Side-chain swaps in a minibinder against a Mesorhizobium PqqD family protein

The target is a PqqD family protein from Mesorhizobium.

Target sequence: MPLSDVYAVASRDIVFESFDGEAVVLDLSNGKYFGFSDSGSKVWQALSSGVGTEALIRSAAGRIDAAAIEAFITQLVEFGLLAPSSATPLPSFDDLPAALAAASEPLHVSVHDDLADLIIVDPIHEVEEPLGWPAVKQVS

Starting binder sequence: LFFFLYLFKKVKNEKEFRKFIRDFLQYKRKEYKASNYQILKLIAMFLKILKEMKKGNDEDEPFSEEEKEKAMEKFYLIMIDFLKSQ

A model of the two together, with the target as the first chain:
């Protein structure tokens, strides 16, 4: 499958946070949430920030092959978390090669719907939570 | 509040822990009107804790008791955050 040069978070319904360097993504439209392996968290952070796919593959060279990155991106697009973007691809983070080298787990994303009813029960009350949702979160 | 600490101590495996997560989050939603942002933050914390307690991929497999003890510190931090949000 051909990759796009760069991706963006698919919509305003896709929100995310991290704890101890591991990301969780929540889709407010359906209440599904997504967990990541340690390497998956780093790749998610790069892709969601607009790092170009070519730069990401170079940053992962020797640790995660391009085919695994390609499959992971395909999953994220299929889950509706990322979409192709026309933006100029950004260069990789200076620390991304070291972070990927330090990761011990293969790329993995898991999907869960066991909390969906809790997420969508009070949608009107969530409109006023802007401070926790900005796409420019400091997740390091 | 000590009730959830007691319940956490009783949890044996991933299946029970995911039910515990759901019960805790439902309590925060109902009793404190927790926002989706607060729920997302708690999910991130609980998933990290779960990962540290698991021994394998089987959700019925008992947790590592050694790692569960270490995870209690992180859960305690979650409980402290919960108290501050009262």
């Amino acid at each position: 499958m051909p990759l796009s040069d760069v991706y963006a978070v698919a919509s305003r319904d896709i929100v995310f946070e991290s704890f101890d360097g591991e990301a969780v993504v929540l889709d407010l439209s359906n209440g599904k949430y997504f967990g990541f392996s340690d390497s998956g968290s780093k790749v998610w952070q790069a892709l969601s920030s607009g790092v170009g796919t070519e730069a990401l593959i170079r940053s992962a060279a020797g640790r995660i092959d391009a085919a695994a990155i390609e499959a992971f991106i395909t999953q994220l697009v299929e889950f509706g978390l990322l979409a192709p973007s026309s933006a100029t691809p950004l260069p990789s983070f200076d620390d991304l090669p070291a972070a990927l080298a330090a990761a011990s787990e293969p790329l993995h994303v898991s999907v869960h719907d066991d909390l969906a009813d809790l997420i969508i029960v009070d949608p009107i009350h969530e409109v006023e939570e802007p401070l926790g949702w900005p796409a420019v979160k400091q997740v390091s | 509040l000590f009730f959830f600490l007691y319940l956490f101590k009783k949890v044996k495996n991933e299946k029970e822990f995911r039910k515990f997560i759901r019960d805790f989050l439902q309590y925060k939603r109902k009793e404190y009107k927790a926002s989706n942002y607060q729920i997302l933050k708690l999910i991130a914390m609980f998933l990290k804790i779960l990962k540290e307690m698991k021994k394998g991929n089987d959700e019925d497999e008992p947790f590592s008791e050694e790692e569960k003890e270490k995870a209690m510190e992180k859960f305690y931090l979650i409980m402290i955050d919960f108290l501050k949000s009262q």

All structures and binding effects here are computed predictions, so experiments might show something different.

The first mutant changes the binder from R to L at position 18, R to M at position 29 and L to V at position 47. With these swaps, it is predicted to bind far less avidly than the starting design, which remains the running best. It cannot be placed reliably on the target. Originally, binder R18 hydrogen bonds to target Y33, binder R29 holds the target's L118 backbone and E126, and binder L47 rests on target V24 and Y33. Losing two arginines and shortening a hydrophobic side chain could each contribute.

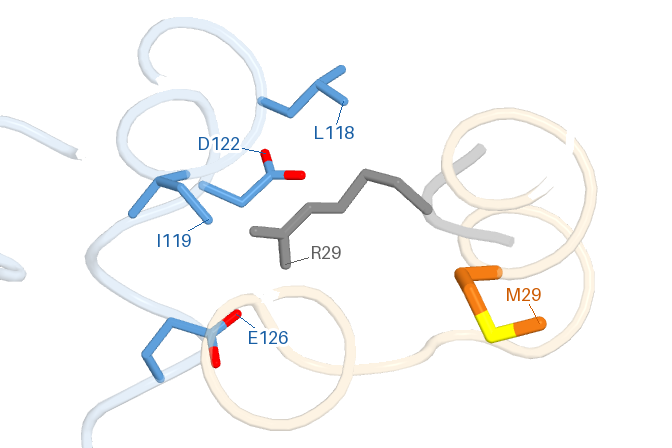
R to M at position 29, laid onto the earlier design's pose, with the old side chain gray, the new one orange and target L118, I119, D122 and E126 blue. Throughout, dashed lines are the polar contacts of just the one model drawn; the text follows the consensus of the predictions, so the two can differ.

The mutant with R to K at position 22 is expected to bind far less avidly than the running best. Binder R22, in helix 2, hydrogen bonds to the target's D114 backbone, lies against L115 and forms a salt bridge with D117. Lysine keeps the charge but offers fewer hydrogen bond donors. With no dependable pose for the mutant, the size of the loss is unexplained.

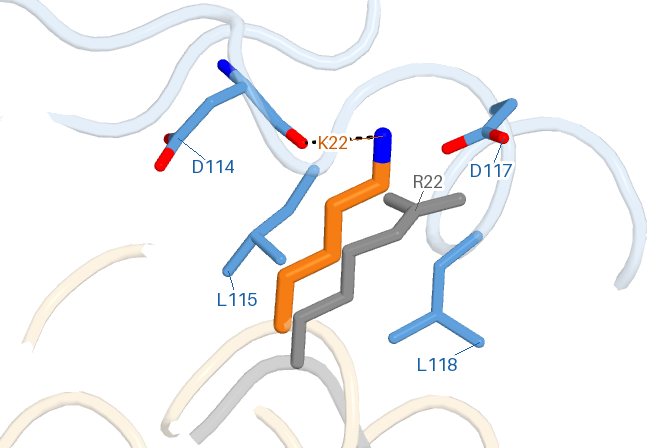
R to K at position 22, beside target D114, L115, D117 and L118.

Following A to I at position 44, the modelled complex is far less stable. Binder A44, in helix 3, sits directly against target V24, and the mutant finds no trustworthy fit. There is probably too little room for a larger, branched side chain.

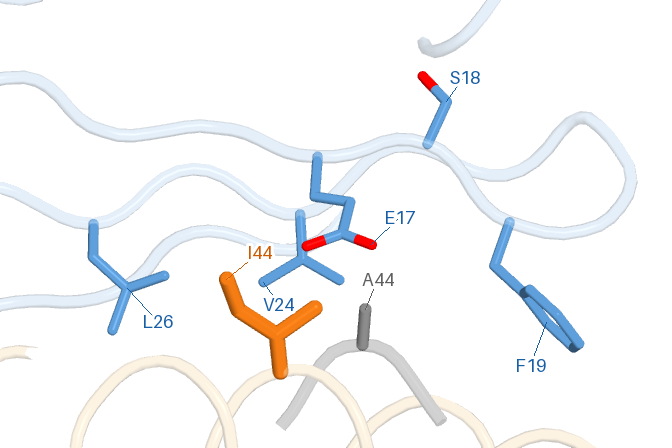
A to I at position 44, with target E17, S18, F19, V24 and L26.

Next come R to Y at position 29, S to K at position 35 and L to W at position 40. Predicted outcome: a large loss of affinity. Binder L40 nestles among target V15, F16, E17, V24, L26 and W133, where tryptophan may be too bulky. Tyrosine also cannot keep the salt bridge from binder R29 to target E126, while binder S35 only grazes the target. The new pose is uncertain, and no single swap can be blamed.

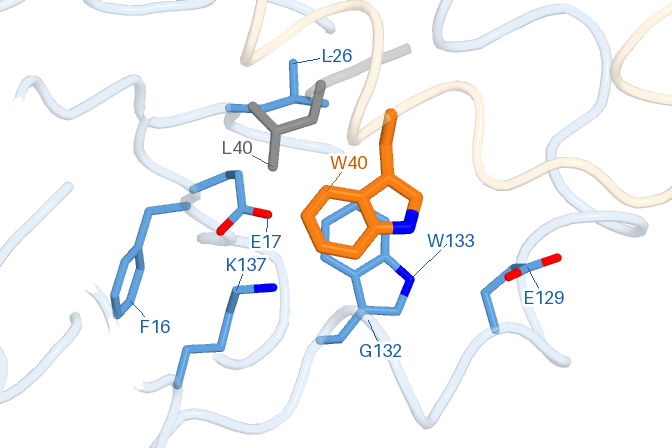
L to W at position 40, laid onto the earlier design's pose, among target F16, E17, L26 and W133.

N to S at position 36, L to F at position 40 and K to L at position 48 vs. the running best: predicted to be far weaker. Again no reliable complex emerges. Before the swaps, binder N36 hydrogen bonds to the target's I119 backbone, and binder K48 pairs with target E22. Serine may fall short, leucine has no charge, and phenylalanine may crowd the site that binder L40 fills.

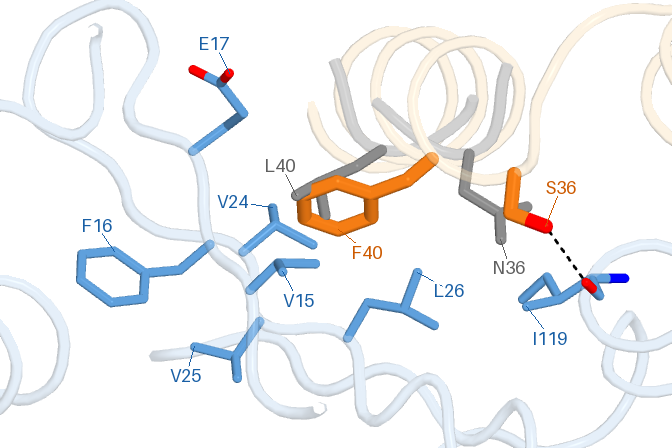
L to F at position 40 and N to S at position 36, with target V15, F16, E17, V24, L26 and I119.

For R to E at position 18, the prediction comes down to far worse binding. The hydrogen bond to target Y33 disappears, and the glutamate lands near target D114, which probably repels it. The binder shifts, gaining helix 3 contacts with target F19, while binder L25 and I43 leave target L115 and binder R29 releases the target's L118 backbone.

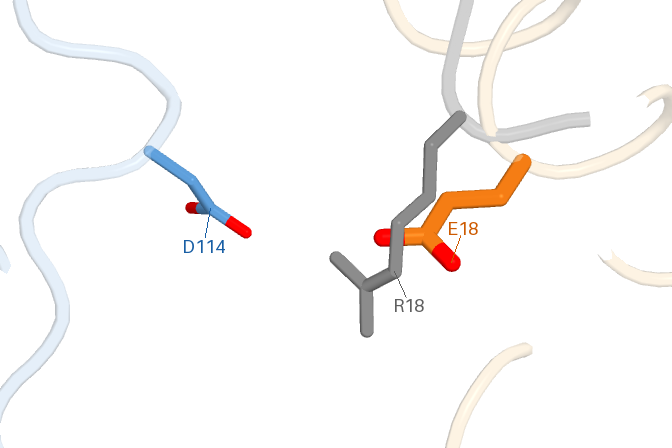
R to E at position 18 near target D114, with the old binder laid onto the new pose.

With N to F at position 36, the binder is expected to bind far less avidly. The asparagine touches target L28 and makes hydrogen bonds with target I119 and E126. The phenylalanine instead leans on target V15 and E126 in a shifted pose, where binder Y37 meets target E129. The new packing apparently does not make up for the lost hydrogen bonds.

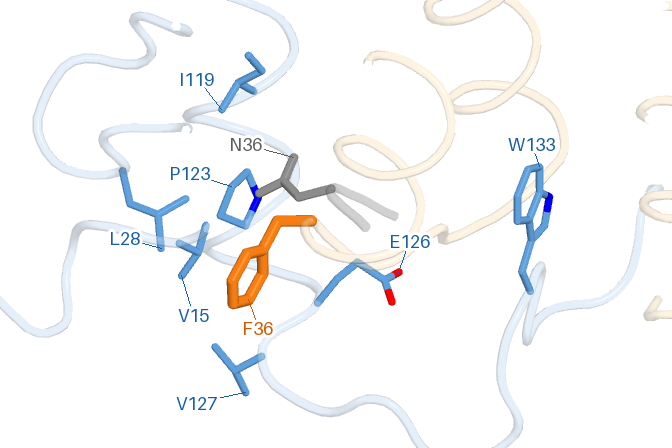
N to F at position 36, with target V15, L28, I119 and E126.

The mutant with K to E at position 74 is predicted to bind less avidly than the running best. Binder K74 reaches from helix 4 to form a salt bridge with target D20. The glutamate makes no lasting contact and the pose moves, suggesting that a negative charge is unwelcome beside this acidic loop.

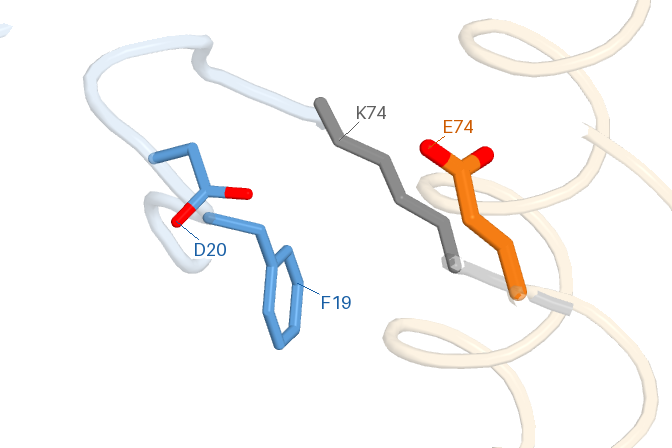
K to E at position 74, near target F19 and D20.

Following R to K at position 22, Q to M at position 26 and Y to K at position 37, the computed complex is less stable. Binder K22 keeps the arginine's contacts here, so lysine can make them despite its poor showing alone. Binder M26 still rests on target L118, and binder K37 gains a salt bridge to target E17 but gives up target G132 and W133. The pose shifts, parting binder L25 from target L115 and binder R29 from the target's L118 backbone. This loosening of helix 2 may explain the loss.

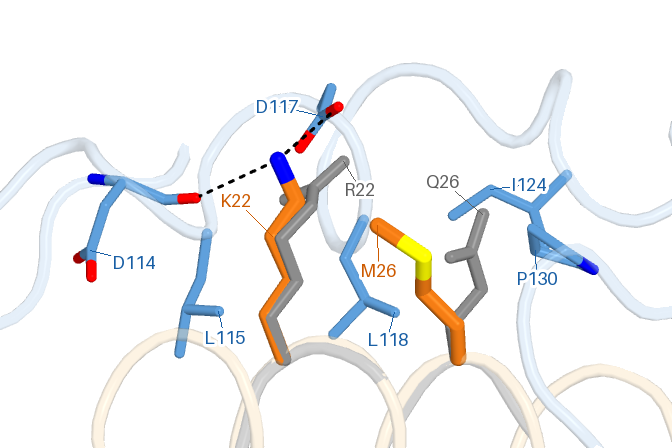
R to K at position 22 and Q to M at position 26 by target D114, L115, D117 and L118, with the old binder laid onto the new pose.

The next swap is I to M at position 21. Predicted outcome: a gain of affinity, making this the running best. Binder I21 has no consistent contact, whereas the longer, flexible methionine just brushes target Y33 and L115. Binder R29 also gains packing and a salt bridge with target D122, so the benefit may be partly indirect.

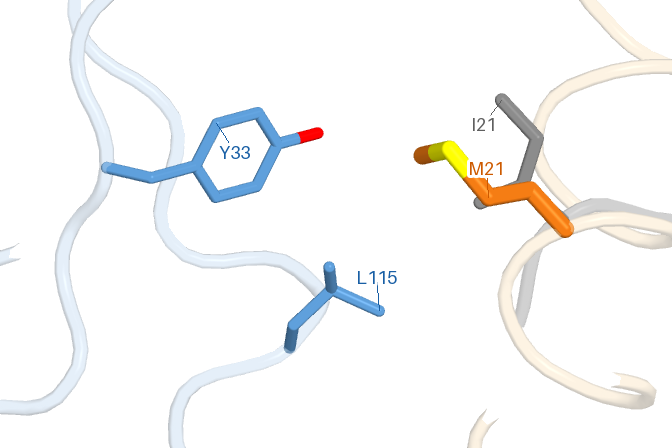
I to M at position 21, with target Y33 and L115.

L to M at position 47 vs. the running best: stronger in the prediction, and carried forward alongside binder M21. The methionine keeps the contacts with target V24 and Y33 and extends to target H112. Elsewhere, binder I78 meets target F19 and binder K51 loses a hydrogen bond to the target's F36 backbone. An unbranched side chain plausibly adapts better to the surface of these strands.

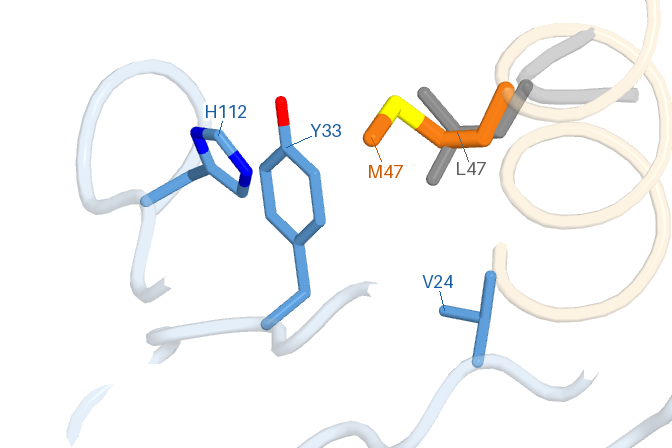
L to M at position 47, with target V24, Y33 and H112.

For K to L at position 28, I to L at position 39 and A to G at position 71, the upshot is better predicted binding, and all three join the running best. Binder I39 only skims target I119, but binder L39 settles against both target L118 and I119. Binder N36 also gains packing with target I119, while binder I78 leaves target F19. Positions 28 and 71 stay off the interface, so hydrophobic packing at 39 is the likeliest cause, though no mutant isolates it.

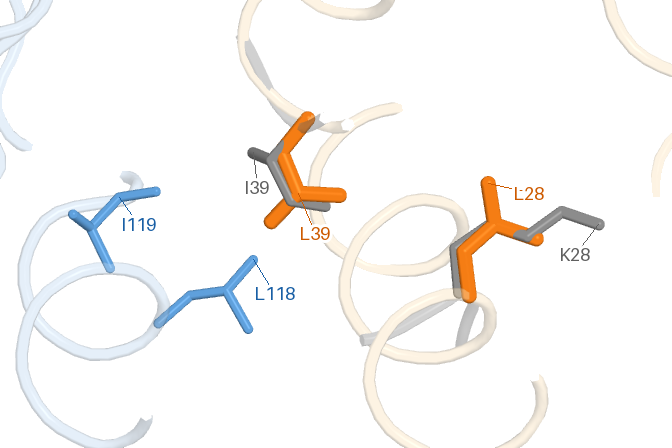
I to L at position 39 and K to L at position 28, with target L118 and I119.

With L to M at position 25, S to R at position 35 and K to Y at position 41, the binder is predicted to bind far less avidly. Binder M25 stays on target L115, binder R35 forms a salt bridge with target D122, and position 41 trades target E17 for F19, W133 and P134. Neighbours gain contacts too, but binder Y37, M47 and K48 lose target W133, V24 and F19, respectively. Disturbed seating of helix 3 may outweigh the additions, although the contacts do not clearly explain so large a drop.

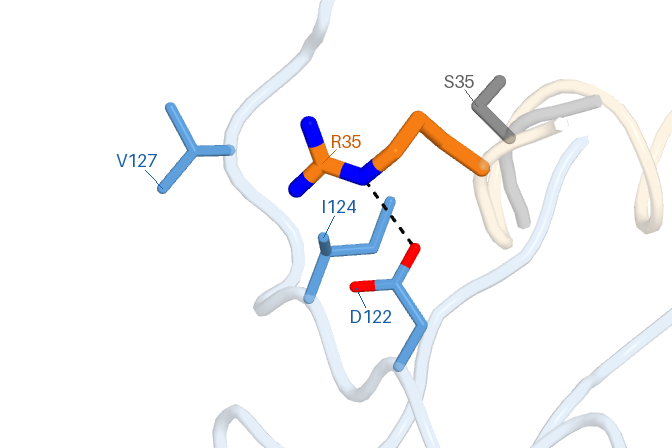
S to R at position 35, with target D122, I124 and V127.

The mutant with M to W at position 47 is expected to bind less avidly than the running best. Binder M47 now touches target V24 and Y33, and tryptophan keeps both while adding target H112. However, binder R18 loses its hydrogen bond to target Y33, and binder Y37 leaves target W133. The rigid ring probably strains the surrounding fit, and reaching target H112 is evidently not enough.

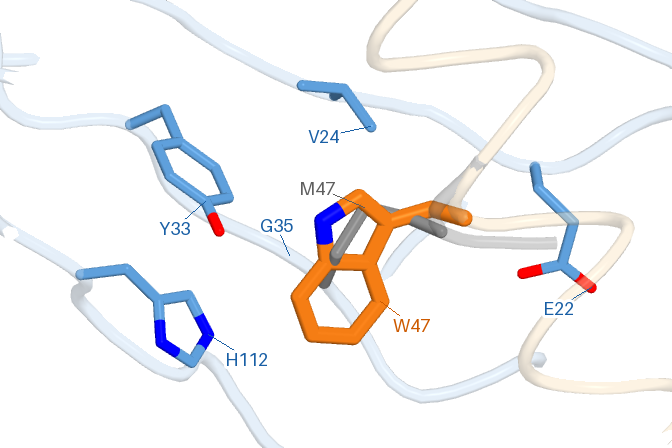
M to W at position 47, with target E22, V24, Y33, G35 and H112.

Following Y to R at position 37, D to E at position 60 and Y to H at position 76, the modelled complex is about equally stable, and the swaps are not kept. Position 37 exchanges packing against target W133 for a salt bridge with target E17 and a hydrogen bond to the target's F16 backbone. This looks like an even trade, since the other two positions have no lasting contact before or after.

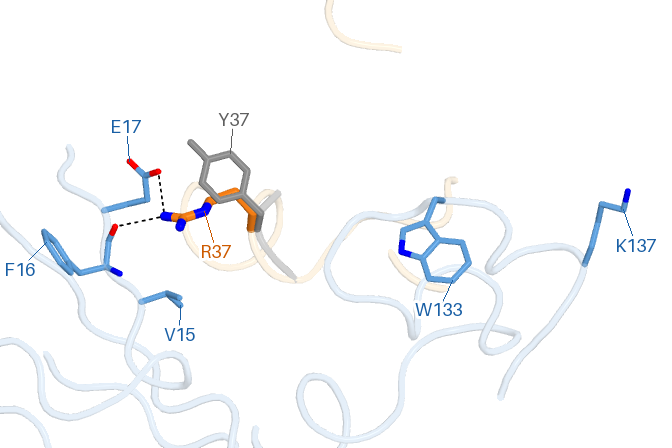
Y to R at position 37, with target V15, F16, E17, W133 and K137.

Next is K to R at position 74. Predicted outcome: essentially no change in affinity, so lysine stays. In the running best, binder K74 no longer holds the target steadily. Arginine restores the salt bridge to target D20 and touches target F19, but the cost of fixing a mobile, solvated side chain may cancel the benefit.

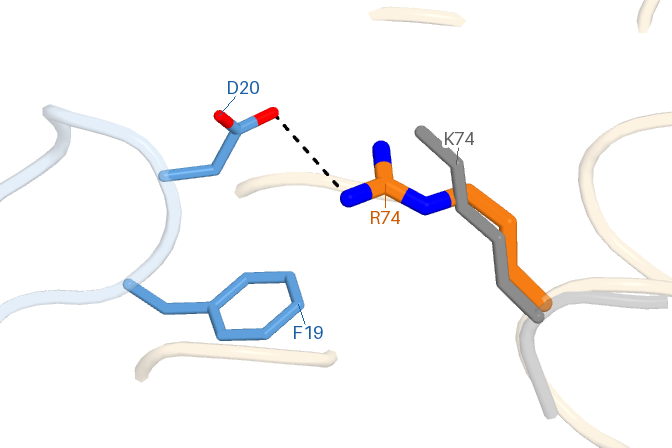
K to R at position 74, near target F19 and D20.

E to D at position 52 vs. the running best: about equivalent in the prediction, and not retained. The shorter side chain withdraws its negative charge from target D20. Binder N36 gains contact with target E126, and binder Y37 loses target W133. Either the repulsion is mild or these small changes offset its relief.

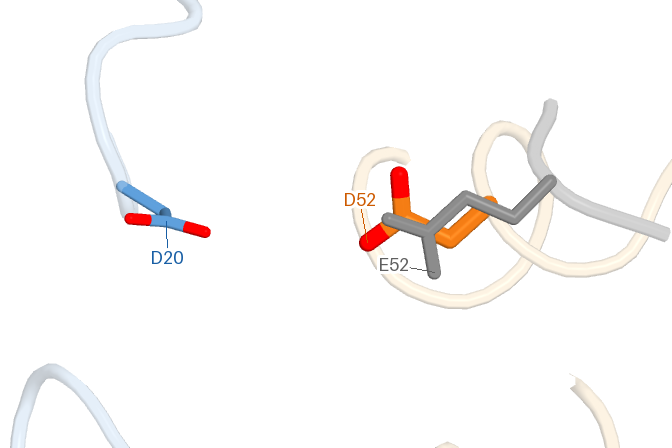
E to D at position 52, near target D20.

For R to Y at position 22, K to M at position 48 and K to R at position 51, the computed result is far worse binding. Binder Y22 lies along target L115, D117 and L118 and hydrogen bonds to D117, but lacks the arginine's salt bridge and its bond to the target's D114 backbone. Binder M48 keeps target F19 but loses D20, and binder R51 pairs with target E22 but no longer E105. Binder Y37 and M47 also leave target W133 and Y33, respectively. Reduced charge pairing is a plausible shared cause.

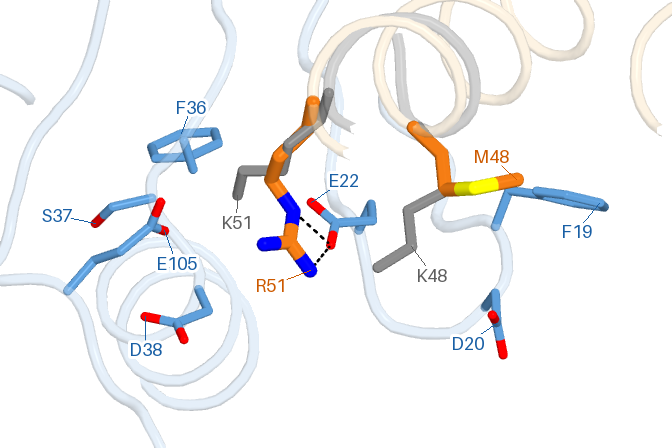
K to R at position 51 and K to M at position 48, with target F19, D20, E22 and E105.

The overall best carries I to M at position 21, K to L at position 28, I to L at position 39, L to M at position 47 and A to G at position 71. It is predicted to bind far better than the starting design, with a confidently modelled interface.

Final binder sequence: LFFFLYLFKKVKNEKEFRKFMRDFLQYLRKEYKASNYQLLKLIAMFMKILKEMKKGNDEDEPFSEEEKEKGMEKFYLIMIDFLKSQ

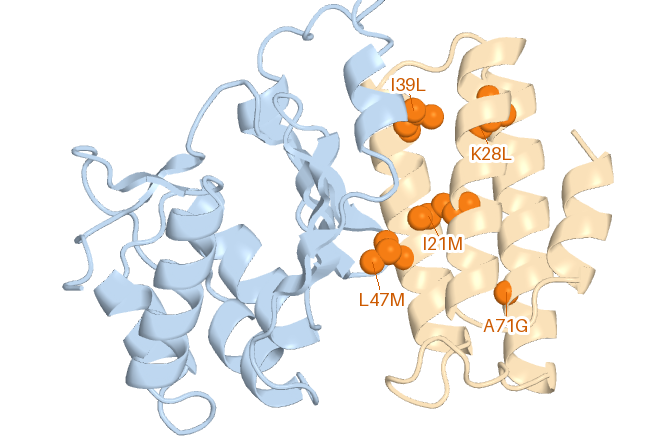
The whole final complex, with the target pale blue, the binder pale orange and side chains that differ from the start as orange spheres.

The predictions favor a binder whose helices 2 and 3 present closely fitted hydrophobic side chains. Binder L25, L39 and I43, with a light touch from M21, cover target Y33, L115, L118 and I119, while binder L40, A44, M45 and M47 lie on the target's strands. Position 44 appears to need a small residue, methionine beats isoleucine at 21, and methionine beats both leucine and tryptophan at 47. Aromatic residues at 40 fare badly, though they are tested only alongside other swaps.

Around this core, the predictions favor positive charges and hydrogen bond donors facing a largely acidic target: arginine at binder positions 18, 22 and 29, lysine at 48 and 51, and asparagine at 36. The evidence for 29, 48 and 51 comes from contacts and combined swaps. Position 37 appears to accept tyrosine or arginine, and 74 accepts lysine or arginine. The predictions argue against glutamate at 18 or 74, against added bulk at 36 or 44, and against extra contacts that come at the expense of the existing fit.